A phenylalanine, set in a helix just after a cysteine and a proline, marks this site on a GST N-terminal domain-containing protein from Gammaproteobacteria. The binder is a nanobody of 122 residues. Every structure and outcome here comes from prediction, and none has been measured.

Target sequence, possibly one domain of the protein: MPTTENLALYHYNACPFCAMTRQALKHFKLNVEQRDIQRHRPYRQQLVKGGGRAQVPCLRIEHDNGRVEWLYESRDIIDYLRDVSRAAA

Starting nanobody: QLQLVESGGGLVQPGGSLRLSCAASGFTLHHYFMAWVRQPHGKGLEYIATIYPELNLEWYSDSVKGRFTISRDNAKNTLYLQMNSLKPEDTAMYYCAKTSSDEFGRPRIDYKGQGTQVTVSS

Computed backbone of the complex, before any changes:
């Protein structure tokens, strides 16, 4: 199984775009940590402090050089996950 | 220019079925989140189904889950809504929409068509 230890998905259960992004993870067979911002207040605080706003879905990407990227747009998140999936294949 | 044209609405008895179509022009729906939204007379818009056609990712509201199916034909650049087990509460104007998320992860309409009326009555 490919690992994606450098990735975390910020989401909440009832969010339609989050639900479709979680389906994309299954489609690409990626095991990405899911951080529910409604169930765990520190995750919401991380998202706002690091990314600048409470918008979900958001993919946190820790790059090899330690730089952290916060990727917000659902289409962009799915494109990134596709690229991760292809590199792991 | 962007254009979404809905069709397939009409009068149907409770328990019946209808299939709505939405012909898109001016953009390729395959690359965008698309939705069906409805508006009962005198009421607000309700998001009922959303699709990301490229990966066939789908979401349904609780009010239609299990009864309605969103789909598309990429070659025809057309979105569909199969509506089964129709109820009087499903009576509304139905719109096809290009959609995205707002700052709270809720659906937002970027563009919608003129709509097609669905009436479920004895």
């Amino acid at each position: 199984m490919p690992t994606t230890e450098n990735l975390a998905l910020y989401h909440y259960n009832a969010c339609p775009f989050c639900a479709m992004t979680r389906q994309a993870l299954k489609h690409f067979k990626l095991n990405v940590e899911q951080r529910d911002i409604q169930r765990h207040r520190p995750y919401r605080q991380q998202l706002v402090k690091g990314g600048g706003r409470a918008q979900v879905p958001c993919l946190r990407i820790e790059h090899d050089n330690g730089r952290v990227e916060w990727l917000y747009e659902s289409r962009d998140i799915i494109d990134y996950l596709r690229d991760v999936s292809r590199a792991a294949a | 220019q962007l254009q979404l044209v809905e069709s397939g609405g009409g009068l149907v008895q409770p328990g019946g079925s209808l299939r709505l179509s939405c012909a898109a022009s001016g953009f390729t729906l395959h690359h965008y989140f698309m939705a069906w939204v409805r508006q009962p007379h005198g009421k607000g818009l309700e998001y009922i189904a959303t699709i990301y056609p490229e990966l066939n990712l789908e979401w349904y509201s609780d009010s239609v889950k299990g009864r309605f199916t969103i789909s598309r034909d990429n070659a025809k650049n057309t979105l569909y809504l199969q509506m089964n087990s129709l109820k009087p509460e499903d009576t509304a104007m139905y719109y096809c929409a290009k959609t995205s998320s707002d700052e709270f992860g809720r659906p937002r309409i970027d563009y919608k068509g003129q709509g097609t009326q669905v009436t479920v009555s004895s």

Numbering runs sequentially along each chain and follows no antibody scheme. Each trial modifies the incumbent, the best design so far, and is judged against it.

Trial 1 makes Leu57Phe in CDR2, and predicted binding is reduced. The leucine rests against target Met20, Gln23 and Ala24, and the phenylalanine keeps these while reaching His27. Binder Tyr47 and Thr50 gain contact with target Phe17, but binder Ser101 loses it, and binder Leu55 leaves target His27 and Phe28. The larger ring may disturb the fit along this helix, though no single contact explains the result.

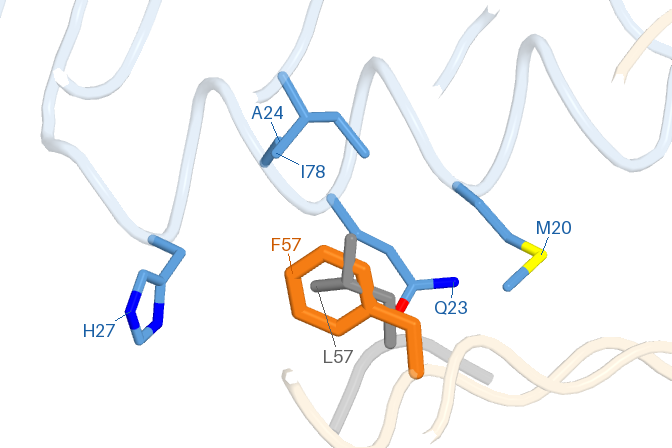
Leu57Phe beside target Met20, Gln23, Ala24 and His27, with the old side chain gray, the new one orange and target residues blue. Only one of the repeated predictions is pictured each time, with dashes for its possible hydrogen bonds; some don't hold up in repeat predictions, and the text doesn't count them.

Trial 2, Phe104Tyr in CDR3, is favored by the calculation and becomes the incumbent. Both residues make a backbone hydrogen bond with target Tyr12. The added hydroxyl gives the ring a polar tip, but the contacts do not explain the gain.

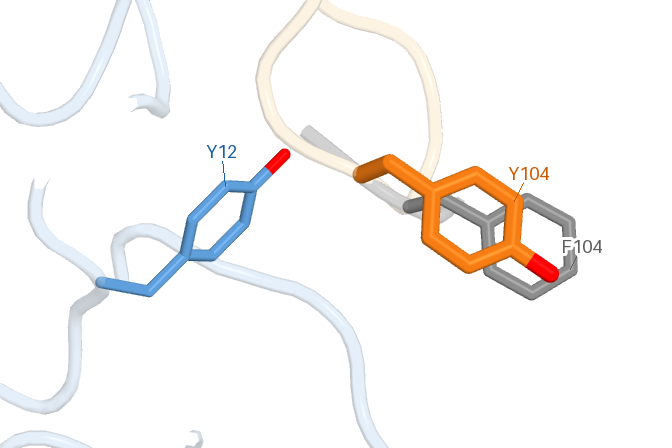
Phe104Tyr beside target Tyr12.

Trial 3 combines Tyr52Arg in CDR2 with Glu103Arg and Tyr104Lys in CDR3; predicted binding is greatly reduced. In the incumbent, Tyr52 lies against target Ile78, Glu103 touches target Gln55 and pairs backbones with Val56, and Tyr104 bonds to target Tyr12. The variant cannot be placed reliably. Losing aromatic surface while adding so much positive charge may be responsible, but the effects cannot be separated.

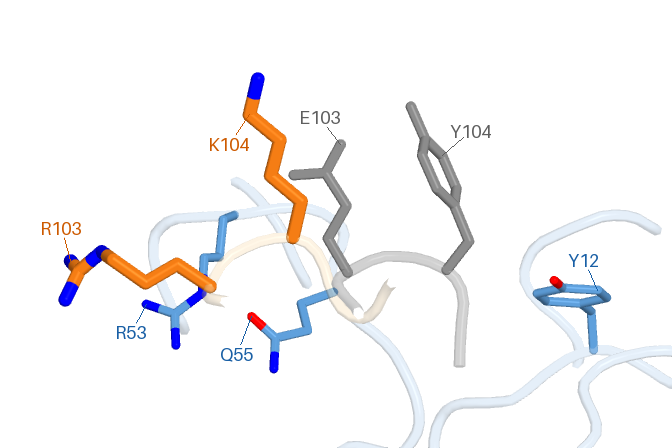
Glu103Arg and Tyr104Lys, overlaid on the earlier design's pose, with target Tyr12, Arg53 and Gln55.

Trial 4 introduces Leu57Tyr and Glu58Leu in CDR2 and Ser101Met in CDR3, a set strongly disfavored by the calculation. Beforehand, Leu57 sits on the target helix around Met20, Glu58 makes a backbone hydrogen bond with target Gln23, and Ser101 touches target Phe17. No dependable complex emerges, so crowding by the larger side chains is only a possibility.

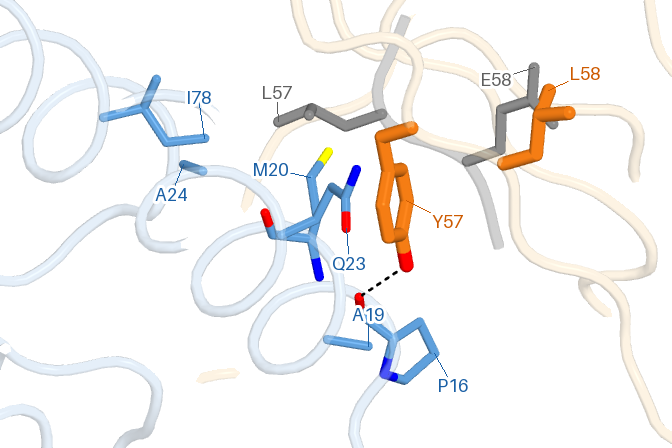
Leu57Tyr and Glu58Leu near target Ala19, Met20, Gln23 and Ala24.

Trial 5 spans the CDRs with His31Asn, Glu54Gly and Glu103Asp, and is expected to reduce affinity sharply. Glycine removes the carboxylate that forms a salt bridge with target Arg82, aspartate shortens the side chain beside target Gln55, and asparagine replaces a residue with a backbone hydrogen bond to target Arg75. The resulting model is too uncertain to show which change matters.

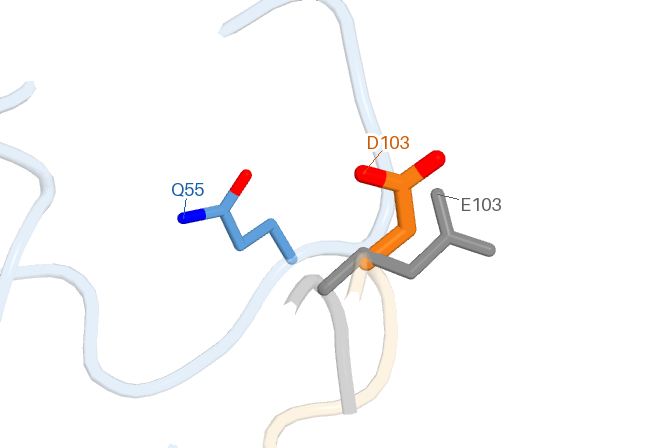
Glu103Asp beside target Gln55.

Trial 6 pairs His31Asn in CDR1 with Asp102Met in CDR3. Predicted binding is improved, and both are carried forward. Asn31 retains the backbone bond to target Arg75. Where Asp102 only grazes target Gln55 and Val56, Met102 lies against Cys15 and Pro16 of the target and pairs backbones with its Val56, a role binder Glu103 gives up. The nanobody shifts, bringing framework Tyr47 onto target Pro16 and Phe17. Methionine plausibly suits this nonpolar patch better than a carboxylate, although neither substitution is tested alone.

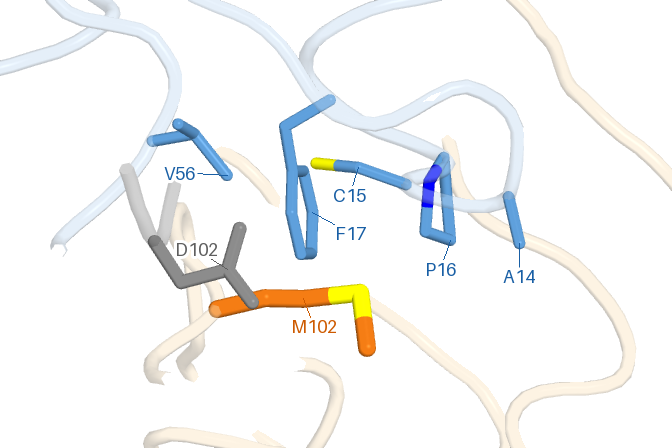
Asp102Met, with the old binder overlaid on the new pose, near target Cys15, Pro16, Phe17 and Val56.

Trial 7 tests Ser101Tyr, which the calculation disfavors. The serine now both touches and hydrogen-bonds to target Gln55, whereas tyrosine touches it without the bond. Binder Phe33 and Tyr104 gain packing and Leu55 loses some. A short side chain seems better able to position its hydroxyl for that glutamine.

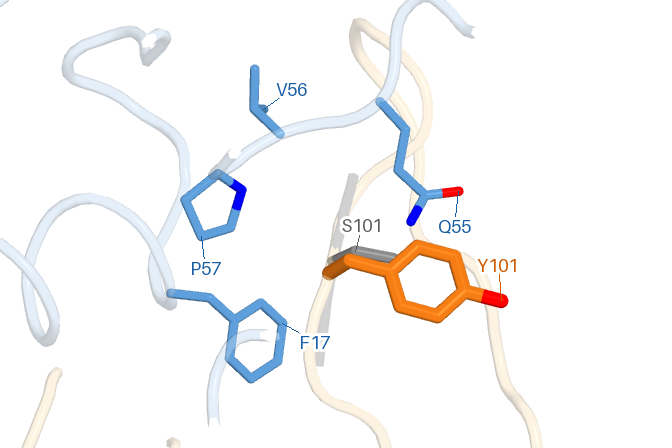
Ser101Tyr among target Phe17, Gln55, Val56 and Pro57.

In trial 8, Phe33Tyr in CDR1 accompanies Ser101Asn, and predicted binding falls steeply. Phe33 nestles among target Phe17, Met20, Ser74 and Arg75, where a hydroxyl could be costly to bury. Asparagine may also fail to reproduce the serine's bond to target Gln55. With no trustworthy placement of the variant, both ideas remain inferences.

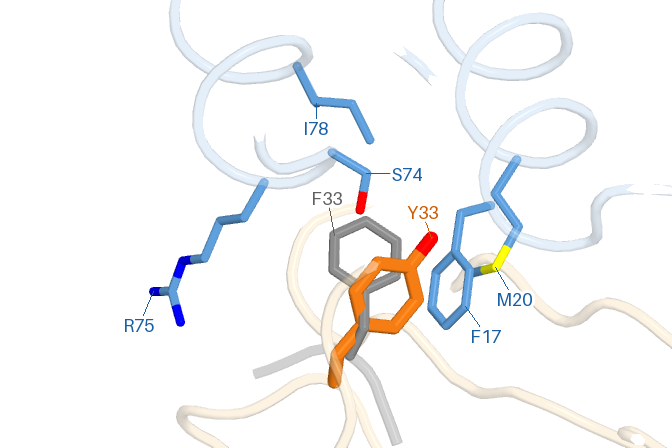
Phe33Tyr among target Phe17, Met20, Ser74, Arg75 and Ile78.

Trial 9, Leu29Ile in CDR1, leaves predicted binding essentially unchanged. Neither isomer keeps a consistent contact with the target, and the incumbent retains leucine.

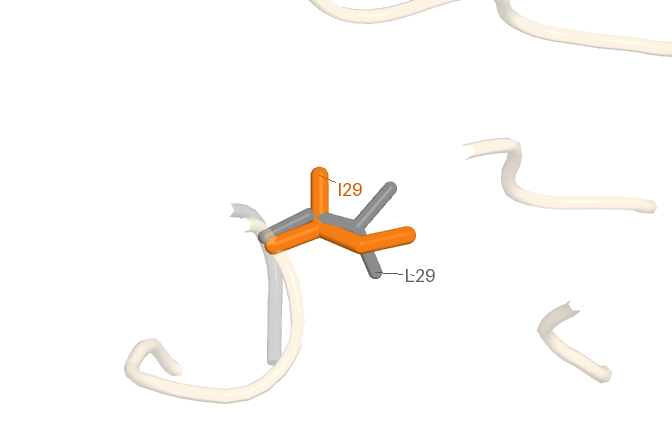
Leu29Ile, with no target residue near enough to draw.

Trial 10 reverses a CDR2 charge with Glu54Arg; predicted binding is about the same, and the incumbent stands. Glutamate forms a salt bridge with target Arg82 but sits near target Asp79, while arginine loses the bridge and faces the like charge of Arg82. This mixed patch may offer neither charge a clear advantage. Binder Leu55 also leaves target Ala24, His27 and Phe28 without evident net cost.

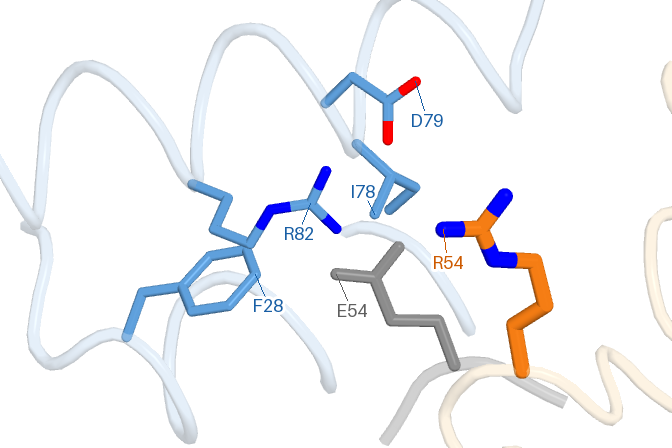
Glu54Arg near target Phe28, Ile78, Asp79 and Arg82.

Trial 11 joins Thr50Trp, at the start of CDR2, to Ser100Ile and Glu103Asn in CDR3. The calculation strongly disfavors the combination. Thr50 fits against target Pro16, Phe17 and Met20, Ser100 makes a backbone hydrogen bond with target Ser74, and Glu103 only skims the target loop from Arg53 to Gln55. Extra bulk at 50 or 100 could obstruct the fit, but the variant has no reliable bound arrangement to inspect.

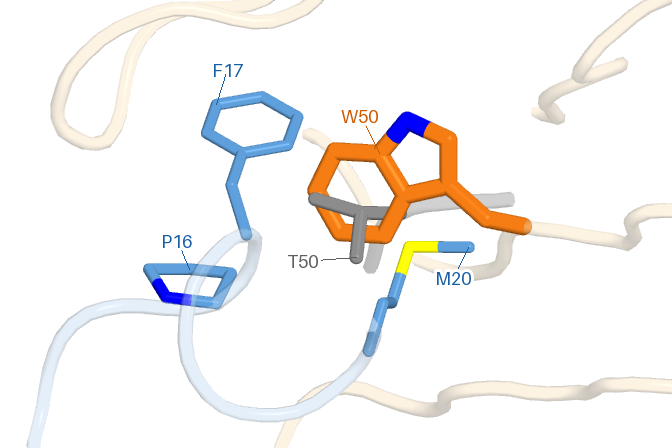
Thr50Trp beside target Pro16, Phe17 and Met20.

Trial 12 combines Glu54Arg with Gly105Pro and Pro107Ile in CDR3. The set is expected to enhance affinity and becomes the incumbent. Arg54 again lies near target Arg82, Pro105 trades glycine's backbone bond to target Tyr12 for a glancing contact, and position 107 has no lasting contact before or after. Elsewhere, binder Phe33 reaches target Ile78, Glu103 hydrogen-bonds to the backbone of target Ala54, and Tyr104 settles against target Tyr12, while Leu55 again loses its contacts. Since Glu54Arg alone is neutral, the CDR3 changes may help by reshaping the loop for their neighbors.

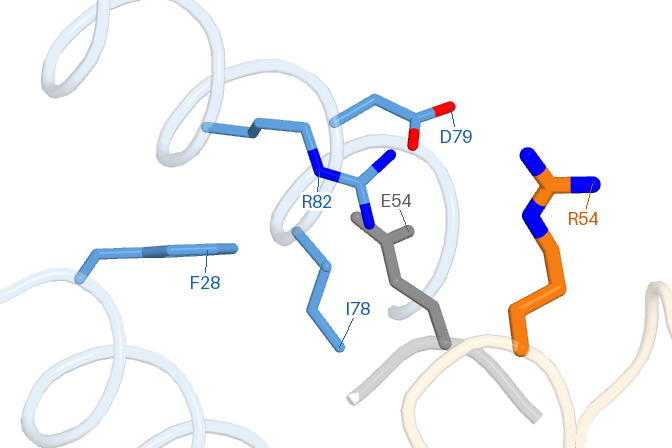
Glu54Arg with target Phe28, Ile78, Asp79 and Arg82.

Trial 13 makes Tyr32Pro and Phe33Thr in CDR1 along with Ser100Val, and predicted binding is greatly reduced. The incumbent's Tyr32 leans on target Arg75, its Phe33 spans the target helices carrying Phe17 and Ile78, and its Ser100 hydrogen-bonds to target Glu73 and Ser74. Removing the rings and the serine hydroxyl together probably dismantles this region, and the calculation finds no convincing complex.

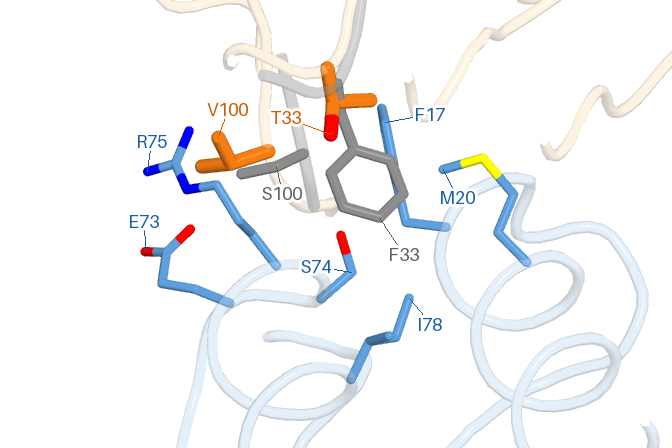
Phe33Thr and Ser100Val near target Phe17, Met20, Glu73, Ser74, Arg75 and Ile78.

Trial 14, Ser101Gly, is expected to reduce affinity substantially. The serine's packing and hydrogen bond with target Gln55 disappear, and glycine merely brushes target Phe17, Val56 and Pro57. Binder Tyr104 also loses a hydrogen bond to target Arg44, and a new salt bridge from binder Arg108 to target Glu73 does not compensate. As with tyrosine here, the missing Gln55 bond is a likely cause, and glycine may additionally loosen the loop.

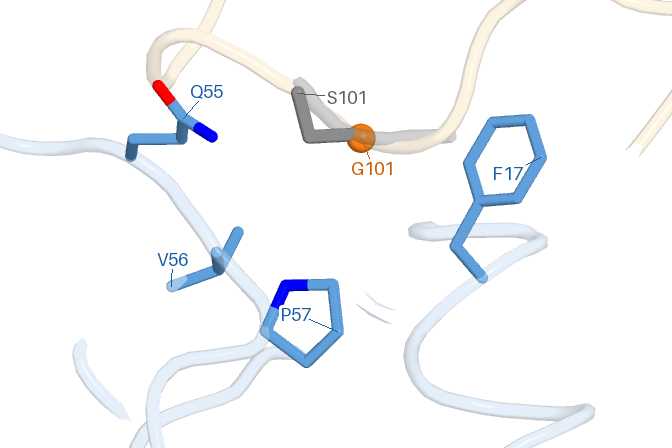
Ser101Gly among target Phe17, Gln55, Val56 and Pro57.

Trial 15 pairs Ser101Met with Arg108Glu, both in CDR3, and is heavily disfavored by the calculation. Methionine touches target Gln55 without hydrogen-bonding to it. Arg108 rests on that same glutamine despite the nearby positive charge of target Arg53, whereas Glu108 finds no stable partner. Binder Glu103 also loses its hold on target Ala54 and Gln55. The grip on this target loop appears to weaken, through either substitution or both.

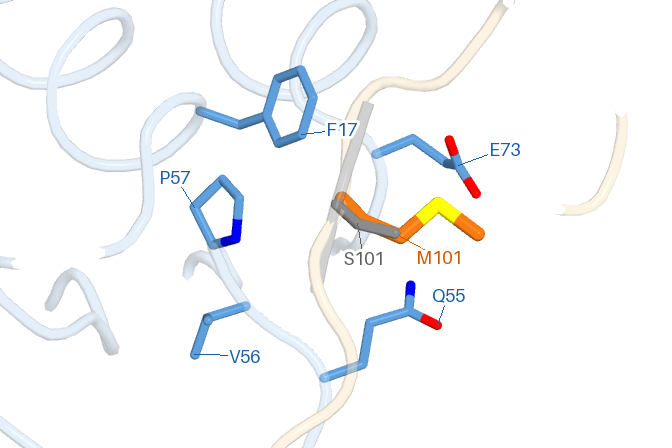
Ser101Met near target Phe17, Gln55, Val56, Pro57 and Glu73.

Trial 16 takes Thr50Trp alone, and predicted binding drops markedly. Tryptophan keeps threonine's contacts with target Pro16 and Phe17 and adds Met20, and binder Arg54 gains a salt bridge with target Asp79. However, binder Phe33 and Tyr47 both lose target Phe17, and Glu103 loses its bond to target Ala54. The bulky indole seems to displace contacts worth more than those it creates.

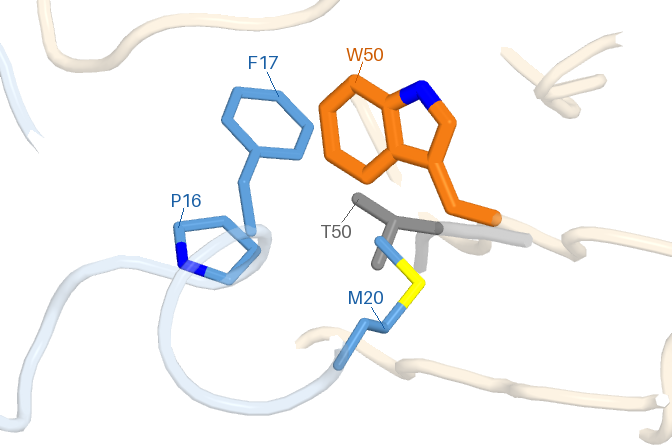
Thr50Trp with target Pro16, Phe17 and Met20.

Trial 17 makes Met102Gln and Tyr104Phe; predicted binding is reduced. Gln102 keeps the contacts with target Tyr12, Cys15 and Val56 and adds a hydrogen bond to Tyr12, but gives up Pro16. Phe104 preserves the ring's packing yet lacks the hydroxyl to bond with target Arg44. Binder Arg108 also leaves target Gln55. Either substitution could contribute, and the result agrees with the preference for tyrosine in trial 2.

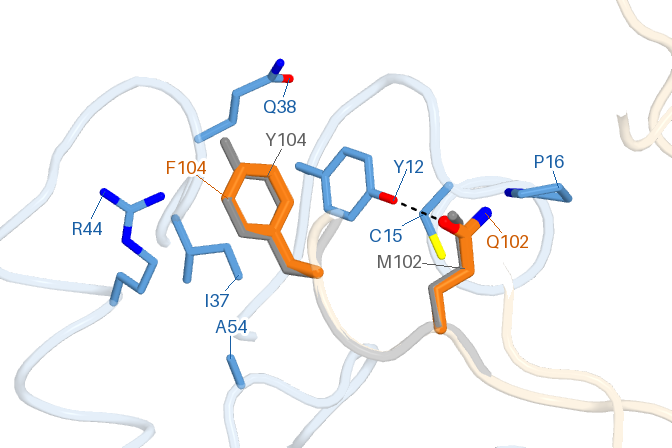
Met102Gln and Tyr104Phe near target Tyr12, Cys15, Pro16, Ile37, Gln38, Arg44 and Ala54.

The best design is the incumbent from trial 12, carrying His31Asn, Glu54Arg, Asp102Met, Phe104Tyr, Gly105Pro and Pro107Ile. Its predicted binding is greatly improved over the start, and its interface is modelled with confidence.

Final nanobody: QLQLVESGGGLVQPGGSLRLSCAASGFTLHNYFMAWVRQPHGKGLEYIATIYPRLNLEWYSDSVKGRFTISRDNAKNTLYLQMNSLKPEDTAMYYCAKTSSMEYPRIRIDYKGQGTQVTVSS

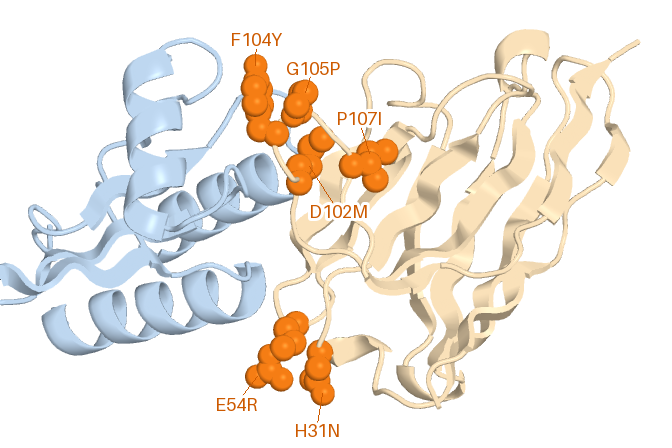
The whole final complex, with the target pale blue, the binder pale orange and side chains that differ from the start as orange spheres.

The predictions favor a binder that covers the target's nonpolar Pro16, Phe17 and Met20 with aromatic residues, here Phe33, Tyr47 and Trp59, around a small Thr50. Binder Leu57 extends this surface toward target Gln23, while Tyr32 and Tyr52 meet the target helix bearing Arg75 and Ile78.

In CDR3, the favored design has small polar serines at 100 and 101, bonding to target Glu73 and Gln55 respectively, with the clearest evidence for Ser101. A flexible nonpolar Met102 covers target Cys15 and Pro16, and an acidic Glu103 pairs with target Arg53. Tyr104 offers its ring to target Tyr12, Ile37 and Gln38 and a hydrogen bond to Arg44. Backbone pairing with target Ala54 and Val56 supports the loop. The preferences at 33, 100, 102, 103, 105 and 107 rest on combined substitutions and are less certain.

The predictions argue against tryptophan at 50, phenylalanine at 57, removing the hydroxyl at 104, and either enlarging or removing the side chain at 101. They tolerate isoleucine at 29 and either charge at 54. Added contacts are not expected to help when they cost the packing around target Phe17 or the hydrogen bond to target Gln55.